Target, a gluconokinase from Roseobacteraceae: MAEPLLLVVMGVSASGKSTLARRLAERLGLPFIEGDTCHPPENIAWMEAGHPLDDEMRKPFLKAVGEALRTGRKDGTGACVAASVLKRAYRDQVRQAAGSHVTFVHLAPDADTLRERISGRTGHFMPPSLLDSQLATLEPLEPDEGGLTLSDLAPAEAHVETTLDWLRASGSEIPQD

Starting design, a 66-residue minibinder: QLDKERFTEEMRAYFREQFSLMRAGRPTDGNLKEYILAFANSKDPEIRAQFKAFLKEYQYGSPADR

The binder's three helices initially covered a mostly helical stretch of the target, from Pro40 to Met57. It offered nonpolar surface at Pro41, Ala45, Trp46, Ala49 and Met57, a polar ring at His51, and negative charge at Glu42, Asp54 and Glu56. All structures and effects described here are model predictions, untested by experiment.

## Round 1: position 63

Proline 63 to leucine changed a binder loop residue with no steady hold on the target. Carrying this replacement, the binder was predicted to bind more strongly than the starting design, and it became the running best. Leucine made no lasting contact either, so the contacts left the gain unexplained.

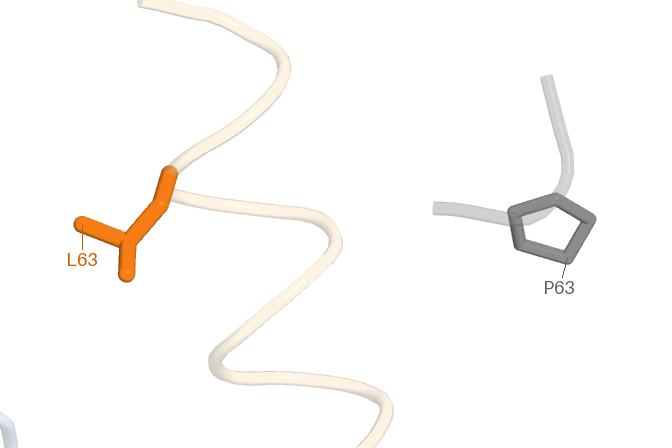
Proline 63 to leucine, with old side chains gray, new ones orange and target residues blue, though none is close enough to appear here. The close-ups each come from a single predicted structure, whose polar contacts are dashed; the text follows the consensus of the predictions, so the two can differ.

## Round 2: positions 23, 40 and 48

Arginine 23 to glutamate came with alanine 40 to tyrosine and arginine 48 to tyrosine. Arg23 had rested on target Pro41 and formed a salt bridge with Glu42. Ala40 had met target Trp46 and hydrogen-bonded through backbone to His51, while Arg48 had only grazed Trp46.

Given these replacements, predicted binding dropped sharply, and they were discarded. No reliable pose emerged. Charge repulsion from target Glu42 and crowding near Trp46 were both plausible causes.

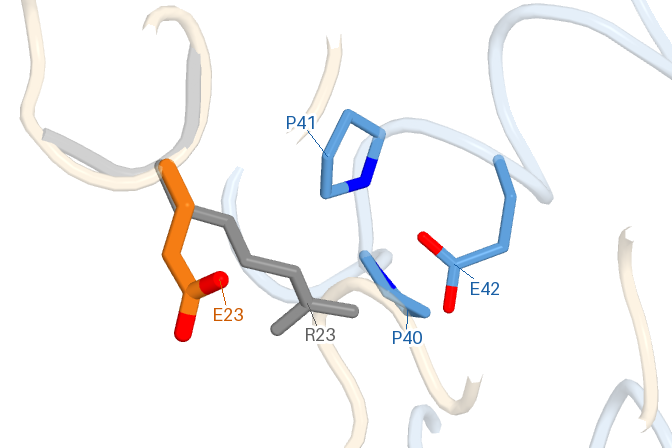
Arginine 23 to glutamate, beside target Pro40, Pro41 and Glu42.

## Round 3: positions 41, 52 and 55

This round combined asparagine 41 to glutamate, lysine 52 to isoleucine and leucine 55 to alanine. Asn41 had hydrogen-bonded to target His51 and the Ala49 backbone. Lys52 had lain on Trp46 and paired with Asp54, and Leu55 had contacted Glu42, Trp46 and Met57.

When these were introduced, modelled binding weakened greatly, and the running best stood. The binder could not be placed with confidence, perhaps because it had lost both a charge pair and central nonpolar bulk.

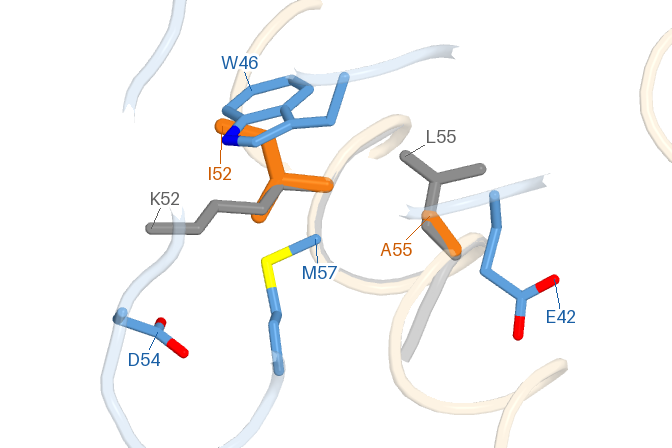
Leucine 55 to alanine and lysine 52 to isoleucine, with target Glu42, Trp46, Asp54 and Met57.

## Round 4: positions 23, 56 and 59

Arginine 23 to methionine altered the partner of target Pro41 and Glu42. Lysine 56 to arginine changed a residue that paired with target Asp54 and Glu56 and touched Met57. Glutamine 59 to leucine replaced a side chain that hydrogen-bonded to target Glu42 and Asn43 and met Pro60.

The computed effect on binding was strongly negative, so none was kept. The pose was uncertain. Removing two polar partners of target Glu42 at once may have contributed.

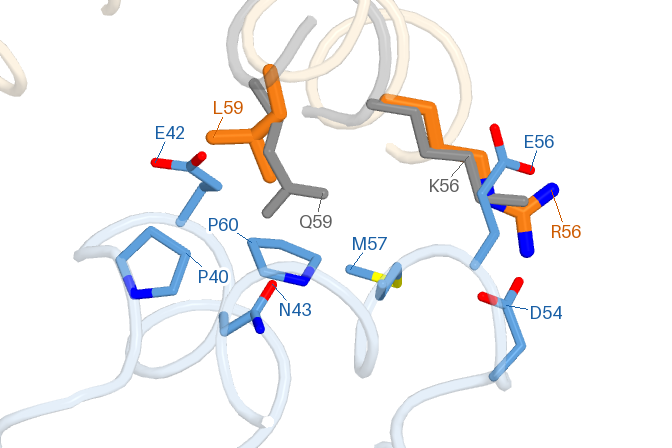
Glutamine 59 to leucine and lysine 56 to arginine, near target Glu42, Asn43, Asp54 and Glu56.

## Round 5: position 58

Tyrosine 58 to glutamate replaced a third-helix ring that lay against target Glu42. It seemed to help predicted binding and joined the running best.

Glu58 still touched target Glu42, now bringing like charges together. Binder Gln59 gained contact with target Pro40 and lost its hydrogen bond to Glu42. These contacts offered no clear explanation, and charge alone would have suggested the opposite result.

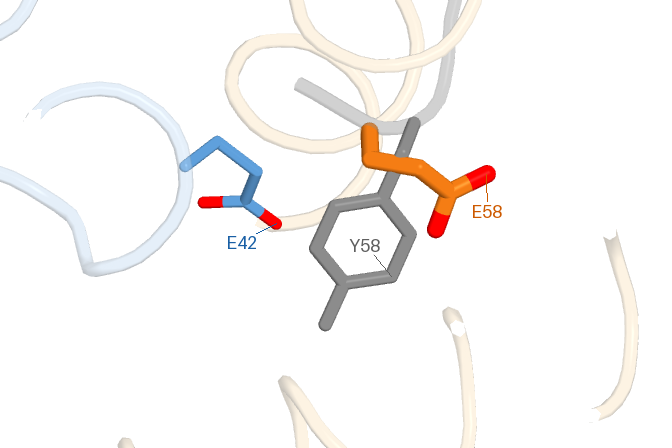
Tyrosine 58 to glutamate, next to target Glu42.

## Round 6: positions 41, 48 and 56

The replacements were asparagine 41 to phenylalanine, arginine 48 to glutamate and lysine 56 to glutamate. Asn41 had bonded to target Ala49 and His51, Arg48 had brushed Trp46, and Lys56 had paired with Asp54 and Glu56.

The set was predicted to destabilize the complex severely and was dropped. With no dependable pose, the cause remained open, though a new acid facing two target acids was a reasonable suspect.

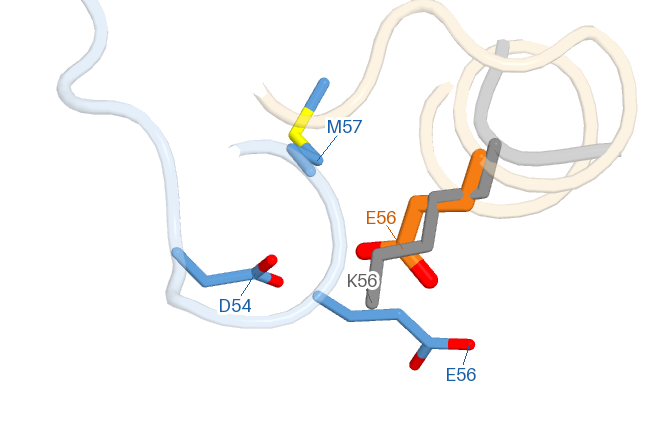
Lysine 56 to glutamate, with target Asp54, Glu56 and Met57.

## Round 7: position 41

Asparagine 41 to aspartate changed the second-helix residue that hydrogen-bonded to target His51 and the Ala49 backbone. Carrying it, the binder formed a far weaker modelled interaction than the running best, which stayed in place.

No convincing pose was found. Aspartate cannot donate a hydrogen bond to a backbone carbonyl, and this version of the interface may have depended on that link to target Ala49.

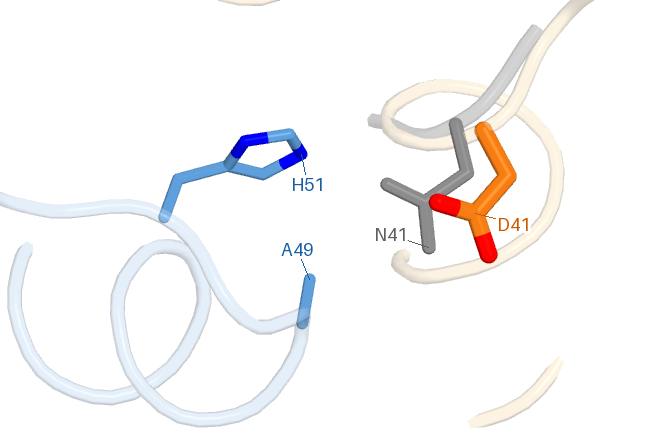
Asparagine 41 to aspartate, beside target Ala49 and His51.

## Round 8: positions 19, 55 and 56

Phenylalanine 19 to histidine accompanied leucine 55 to asparagine and lysine 56 to methionine. Phe19 had covered target Pro41, Glu42 and Ala45, Leu55 had met Glu42 and Trp46, and Lys56 had paired with Asp54 and Glu56.

Expected binding fell steeply, and the set was rejected. The binder found no settled position, possibly because two greasy packing residues had become polar.

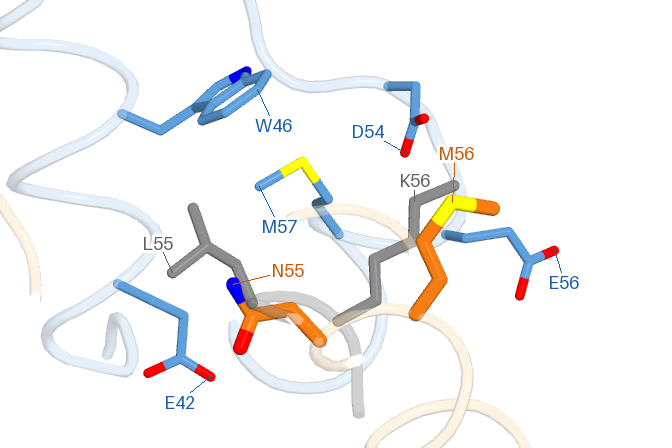
Lysine 56 to methionine and leucine 55 to asparagine, near target Glu42, Trp46, Asp54 and Glu56.

## Round 9: positions 36, 41 and 59

Isoleucine 36 to phenylalanine, asparagine 41 to aspartate and glutamine 59 to alanine came together. Ile36 had touched target Ala45, and Asn41 had bonded to Ala49 and His51. Gln59 had rested on Pro40 and Glu42 and hydrogen-bonded to Asn43.

With these introduced, predicted binding improved, and all three were carried forward. Phe36 spanned target Ala45, Trp46 and Ala49, Asp41 kept only the His51 bond, and Ala59 fitted against Pro40, Glu42 and Pro60. Binder Leu63 reached target Ala64, while Phe19, Ala40 and Phe51 gave up some contact.

Since Asp41 alone had fared badly, its companions apparently compensated, perhaps through the broader packing of Phe36.

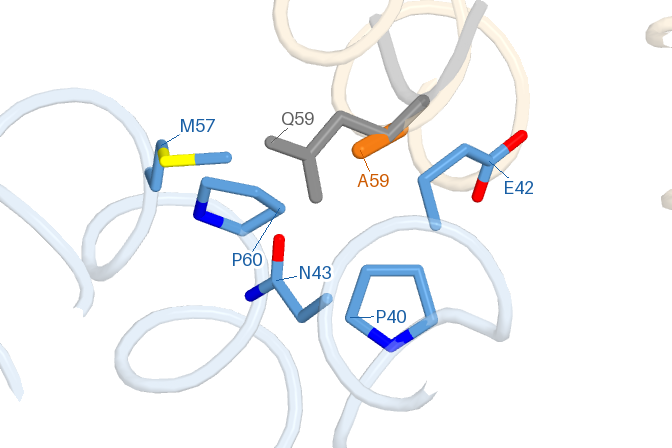
Glutamine 59 to alanine, among target Pro40, Glu42, Asn43, Met57 and Pro60.

## Round 10: position 23

Arginine 23 to tyrosine changed the first-helix residue lying on target Pro41 and paired with Glu42. The predicted effect on binding was heavily negative, so arginine stayed.

No trustworthy pose resulted. Like the earlier glutamate and methionine, tyrosine lacked positive charge, and this isolated replacement suggested that the salt bridge mattered.

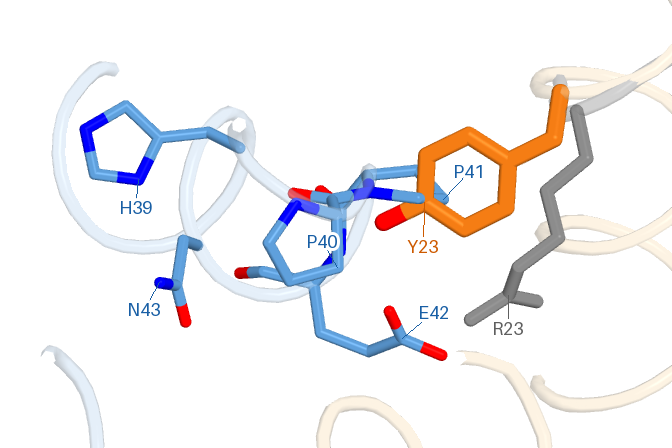
Arginine 23 to tyrosine, beside target residues His39 through Asn43.

## Round 11: position 19

Phenylalanine 19 to tyrosine added a hydroxyl to the ring covering target Pro41 and Glu42. This seemed to hurt modelled binding badly and was not retained.

Tyr19 touched the same residues, although binder Leu63 lost target Ala64. That distant change hardly explained so large a drop. The hydroxyl may have been hard to accommodate in a nonpolar spot.

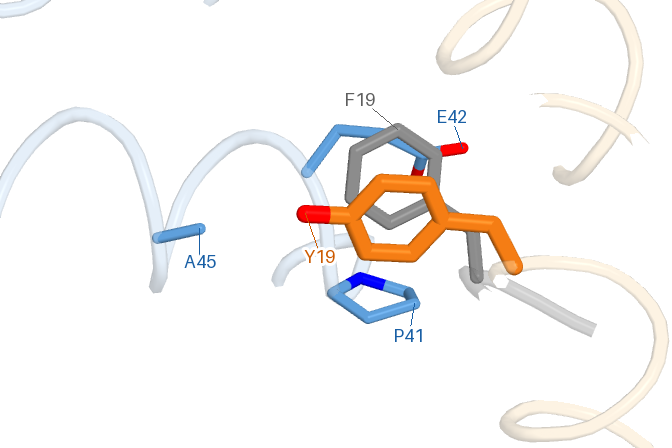
Phenylalanine 19 to tyrosine, with target Pro41, Glu42 and Ala45.

## Round 12: position 19

Phenylalanine 19 to arginine put a positive side chain in place of the ring on target Pro41 and Glu42. The computed outcome was a greatly destabilized complex, and phenylalanine remained.

The pose was unreliable despite the prospect of pairing with target Glu42. Together with the histidine and tyrosine variants, this suggested a preference for nonpolar packing here.

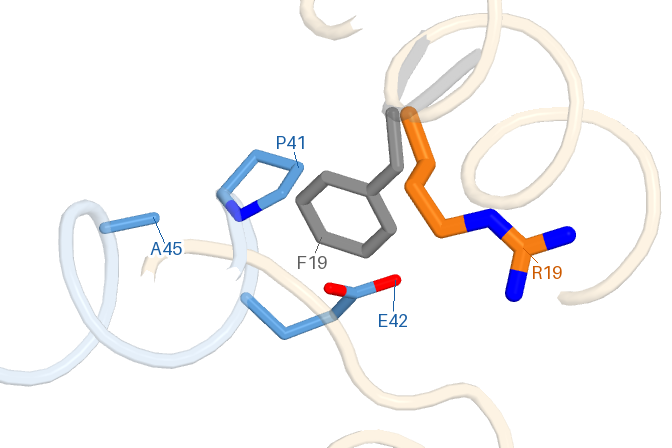
Phenylalanine 19 to arginine, with target Pro41, Glu42 and Ala45.

## Round 13: position 58

Glutamate 58 to tyrosine restored the original residue, removing the like charge against target Glu42. Carrying it, the binder was expected to bind much more weakly than the running best, so glutamate stayed.

Tyr58 still met target Glu42. Binder Phe19 lost target Pro41, Ala59 lost Pro40, and Tyr60 traded Pro60 for Glu56, while Ala40 regained its bond to His51. The bulky ring may have shifted how the binder sat.

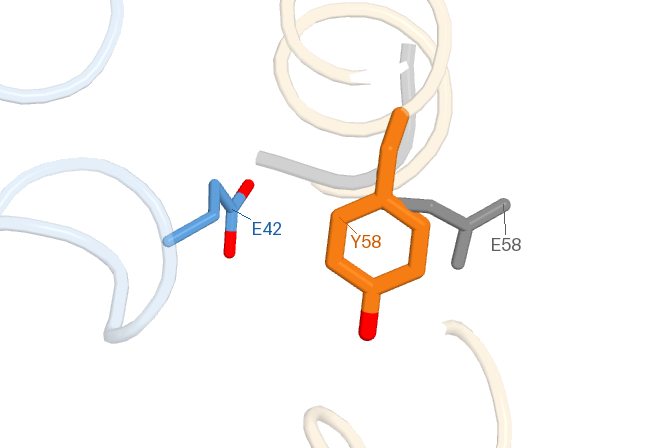
Glutamate 58 to tyrosine, next to target Glu42.

## Round 14: positions 22, 52 and 62

This round joined methionine 22 to arginine, lysine 52 to arginine and serine 62 to threonine. Met22 had touched target Pro41, and Ser62 had skimmed Pro40. Lys52 had lain across Trp46 and Met57 while pairing with Asp54.

Given these replacements, computed binding dropped steeply, and they were set aside. No clear pose formed. A charge against target Pro41 or a broader group beside Trp46 could have been responsible.

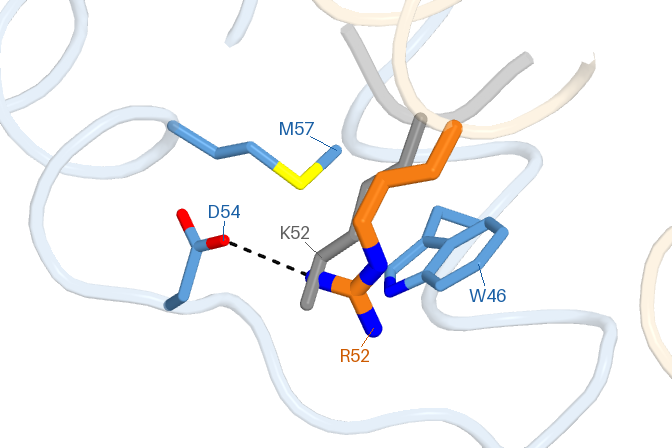
Lysine 52 to arginine, with target Trp46, Asp54 and Met57.

## Round 15: positions 32, 56 and 63

Leucine 32 to phenylalanine was combined with lysine 56 to valine and leucine 63 to isoleucine. Leu32 had made no steady contact. Lys56 had paired with target Asp54 and touched Glu56 and Met57, and Leu63 had met Pro60 and Ala64.

Once these were introduced, modelled binding improved, giving a new running best. Phe32 reached target Ala45, and Val56 gave up the salt bridge but added Pro60. Ile63 lay along target Pro60, Lys63, Ala64 and Glu67, with a backbone hydrogen bond to Lys63. Binder Tyr60 and Asp65 also engaged that lysine, and the like-charge contact of Glu58 disappeared.

The wider footprint probably outweighed the lost charge pair, though no single replacement could be credited.

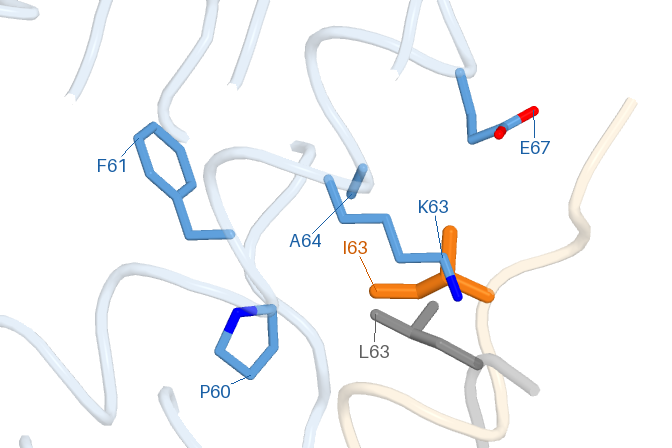
Leucine 63 to isoleucine, along target Pro60, Phe61, Lys63, Ala64 and Glu67.

## Round 16: positions 32, 55 and 58

The replacements were phenylalanine 32 to lysine, leucine 55 to glutamine and glutamate 58 to tyrosine. Phe32 had touched target Ala45, Leu55 had spanned Glu42, Trp46 and Met57, and Glu58 had met Glu42.

Their predicted effect on binding was strongly negative, and none was adopted. The pose was unresolved. Polar groups on nonpolar surface may have hurt, but Tyr58 had already proved costly by itself.

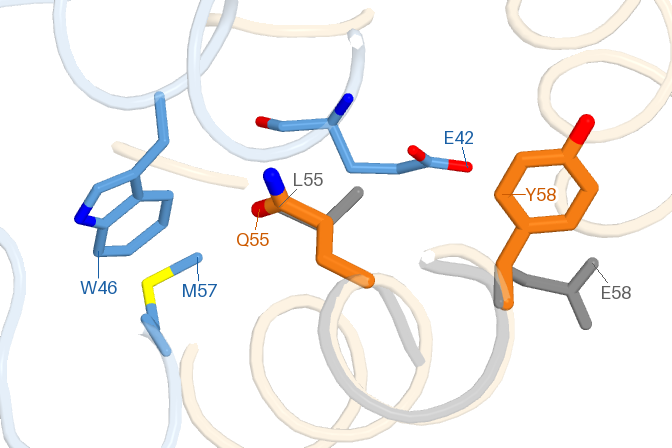
Leucine 55 to glutamine and glutamate 58 to tyrosine, near target Glu42, Trp46 and Met57.

## Round 17: position 58

Glutamate 58 to tyrosine was tried alone on the current running best, where the glutamate rested against target Glu42. It seemed to hurt predicted binding severely and was discarded.

Tyr58 kept that contact, but binder Tyr60 and Ile63 lost their backbone hydrogen bonds to target Lys63, and Ile63 left Ala64. As in round 13, the ring appeared to disturb contacts elsewhere.

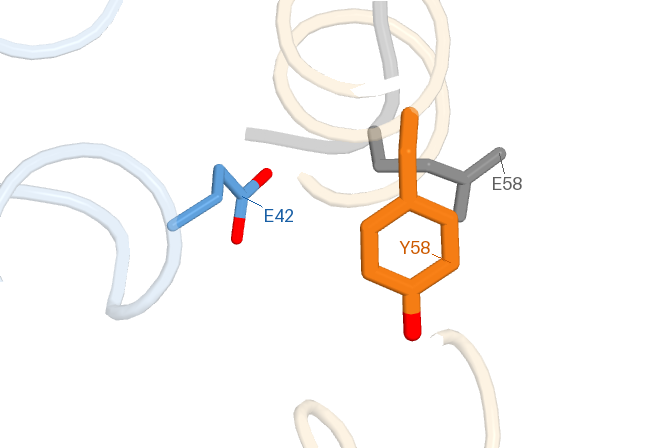
Glutamate 58 to tyrosine, beside target Glu42.

## Round 18: positions 22, 55 and 63

Methionine 22 to tyrosine came with leucine 55 to methionine and isoleucine 63 to aspartate. Met22 had touched target Pro41, Leu55 had covered Glu42, Trp46 and Met57, and Ile63 had run from Pro60 to Glu67.

The set was computed to destabilize the complex greatly, leaving the running best unchanged. No credible pose remained. Aspartate would have removed nonpolar packing and put an acid near target Glu67, although the other replacements may have shared the blame.

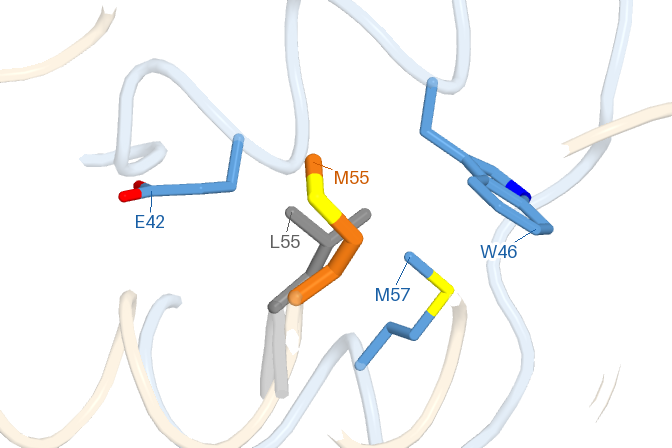
Leucine 55 to methionine, with target Glu42, Trp46 and Met57.

## What the predictions favored

The best design came from round 15 and included the replacements from rounds 1, 5 and 9. Its modelled interface was confident, and its predicted binding far exceeded that of the start.

Final design: QLDKERFTEEMRAYFREQFSLMRAGRPTDGNFKEYFLAFADSKDPEIRAQFKAFLVEEAYGSIADR

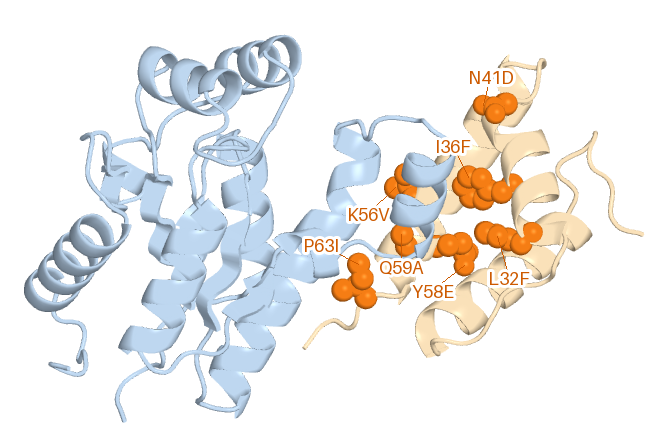
The whole final complex, with the target pale blue, the binder pale orange and side chains differing from the start as orange spheres.

The predictions favored nonpolar cover along this site. Binder Phe19 and Met22 lay on target Pro41, Phe32 and Phe36 on Ala45, and Leu37 on Ala49. Phe36, Ala40 and Leu55 surrounded target Trp46, while compact Val56 and Ala59 met Pro60. Binder Tyr60 and Ile63 extended the interface to target Lys63, and Arg66 added backbone hydrogen bonds with Glu67, Arg70 and Lys74.

Polar partners belonged at particular points: binder Arg23 with target Glu42, Lys52 with Asp54, Asp41 with His51, and Asp65 with Lys63. Single replacements gave the clearest support to a nonpolar ring at binder position 19, arginine at 23, and glutamate over tyrosine at 58.

The predictions argued against polar groups at 19, losing the charge at 23, tyrosine at 58, and introducing Asp41 without its companions from round 9. Every variant that changed Leu55 or Lys52 also fared poorly, but always alongside other replacements, so the case for preserving those two was less certain.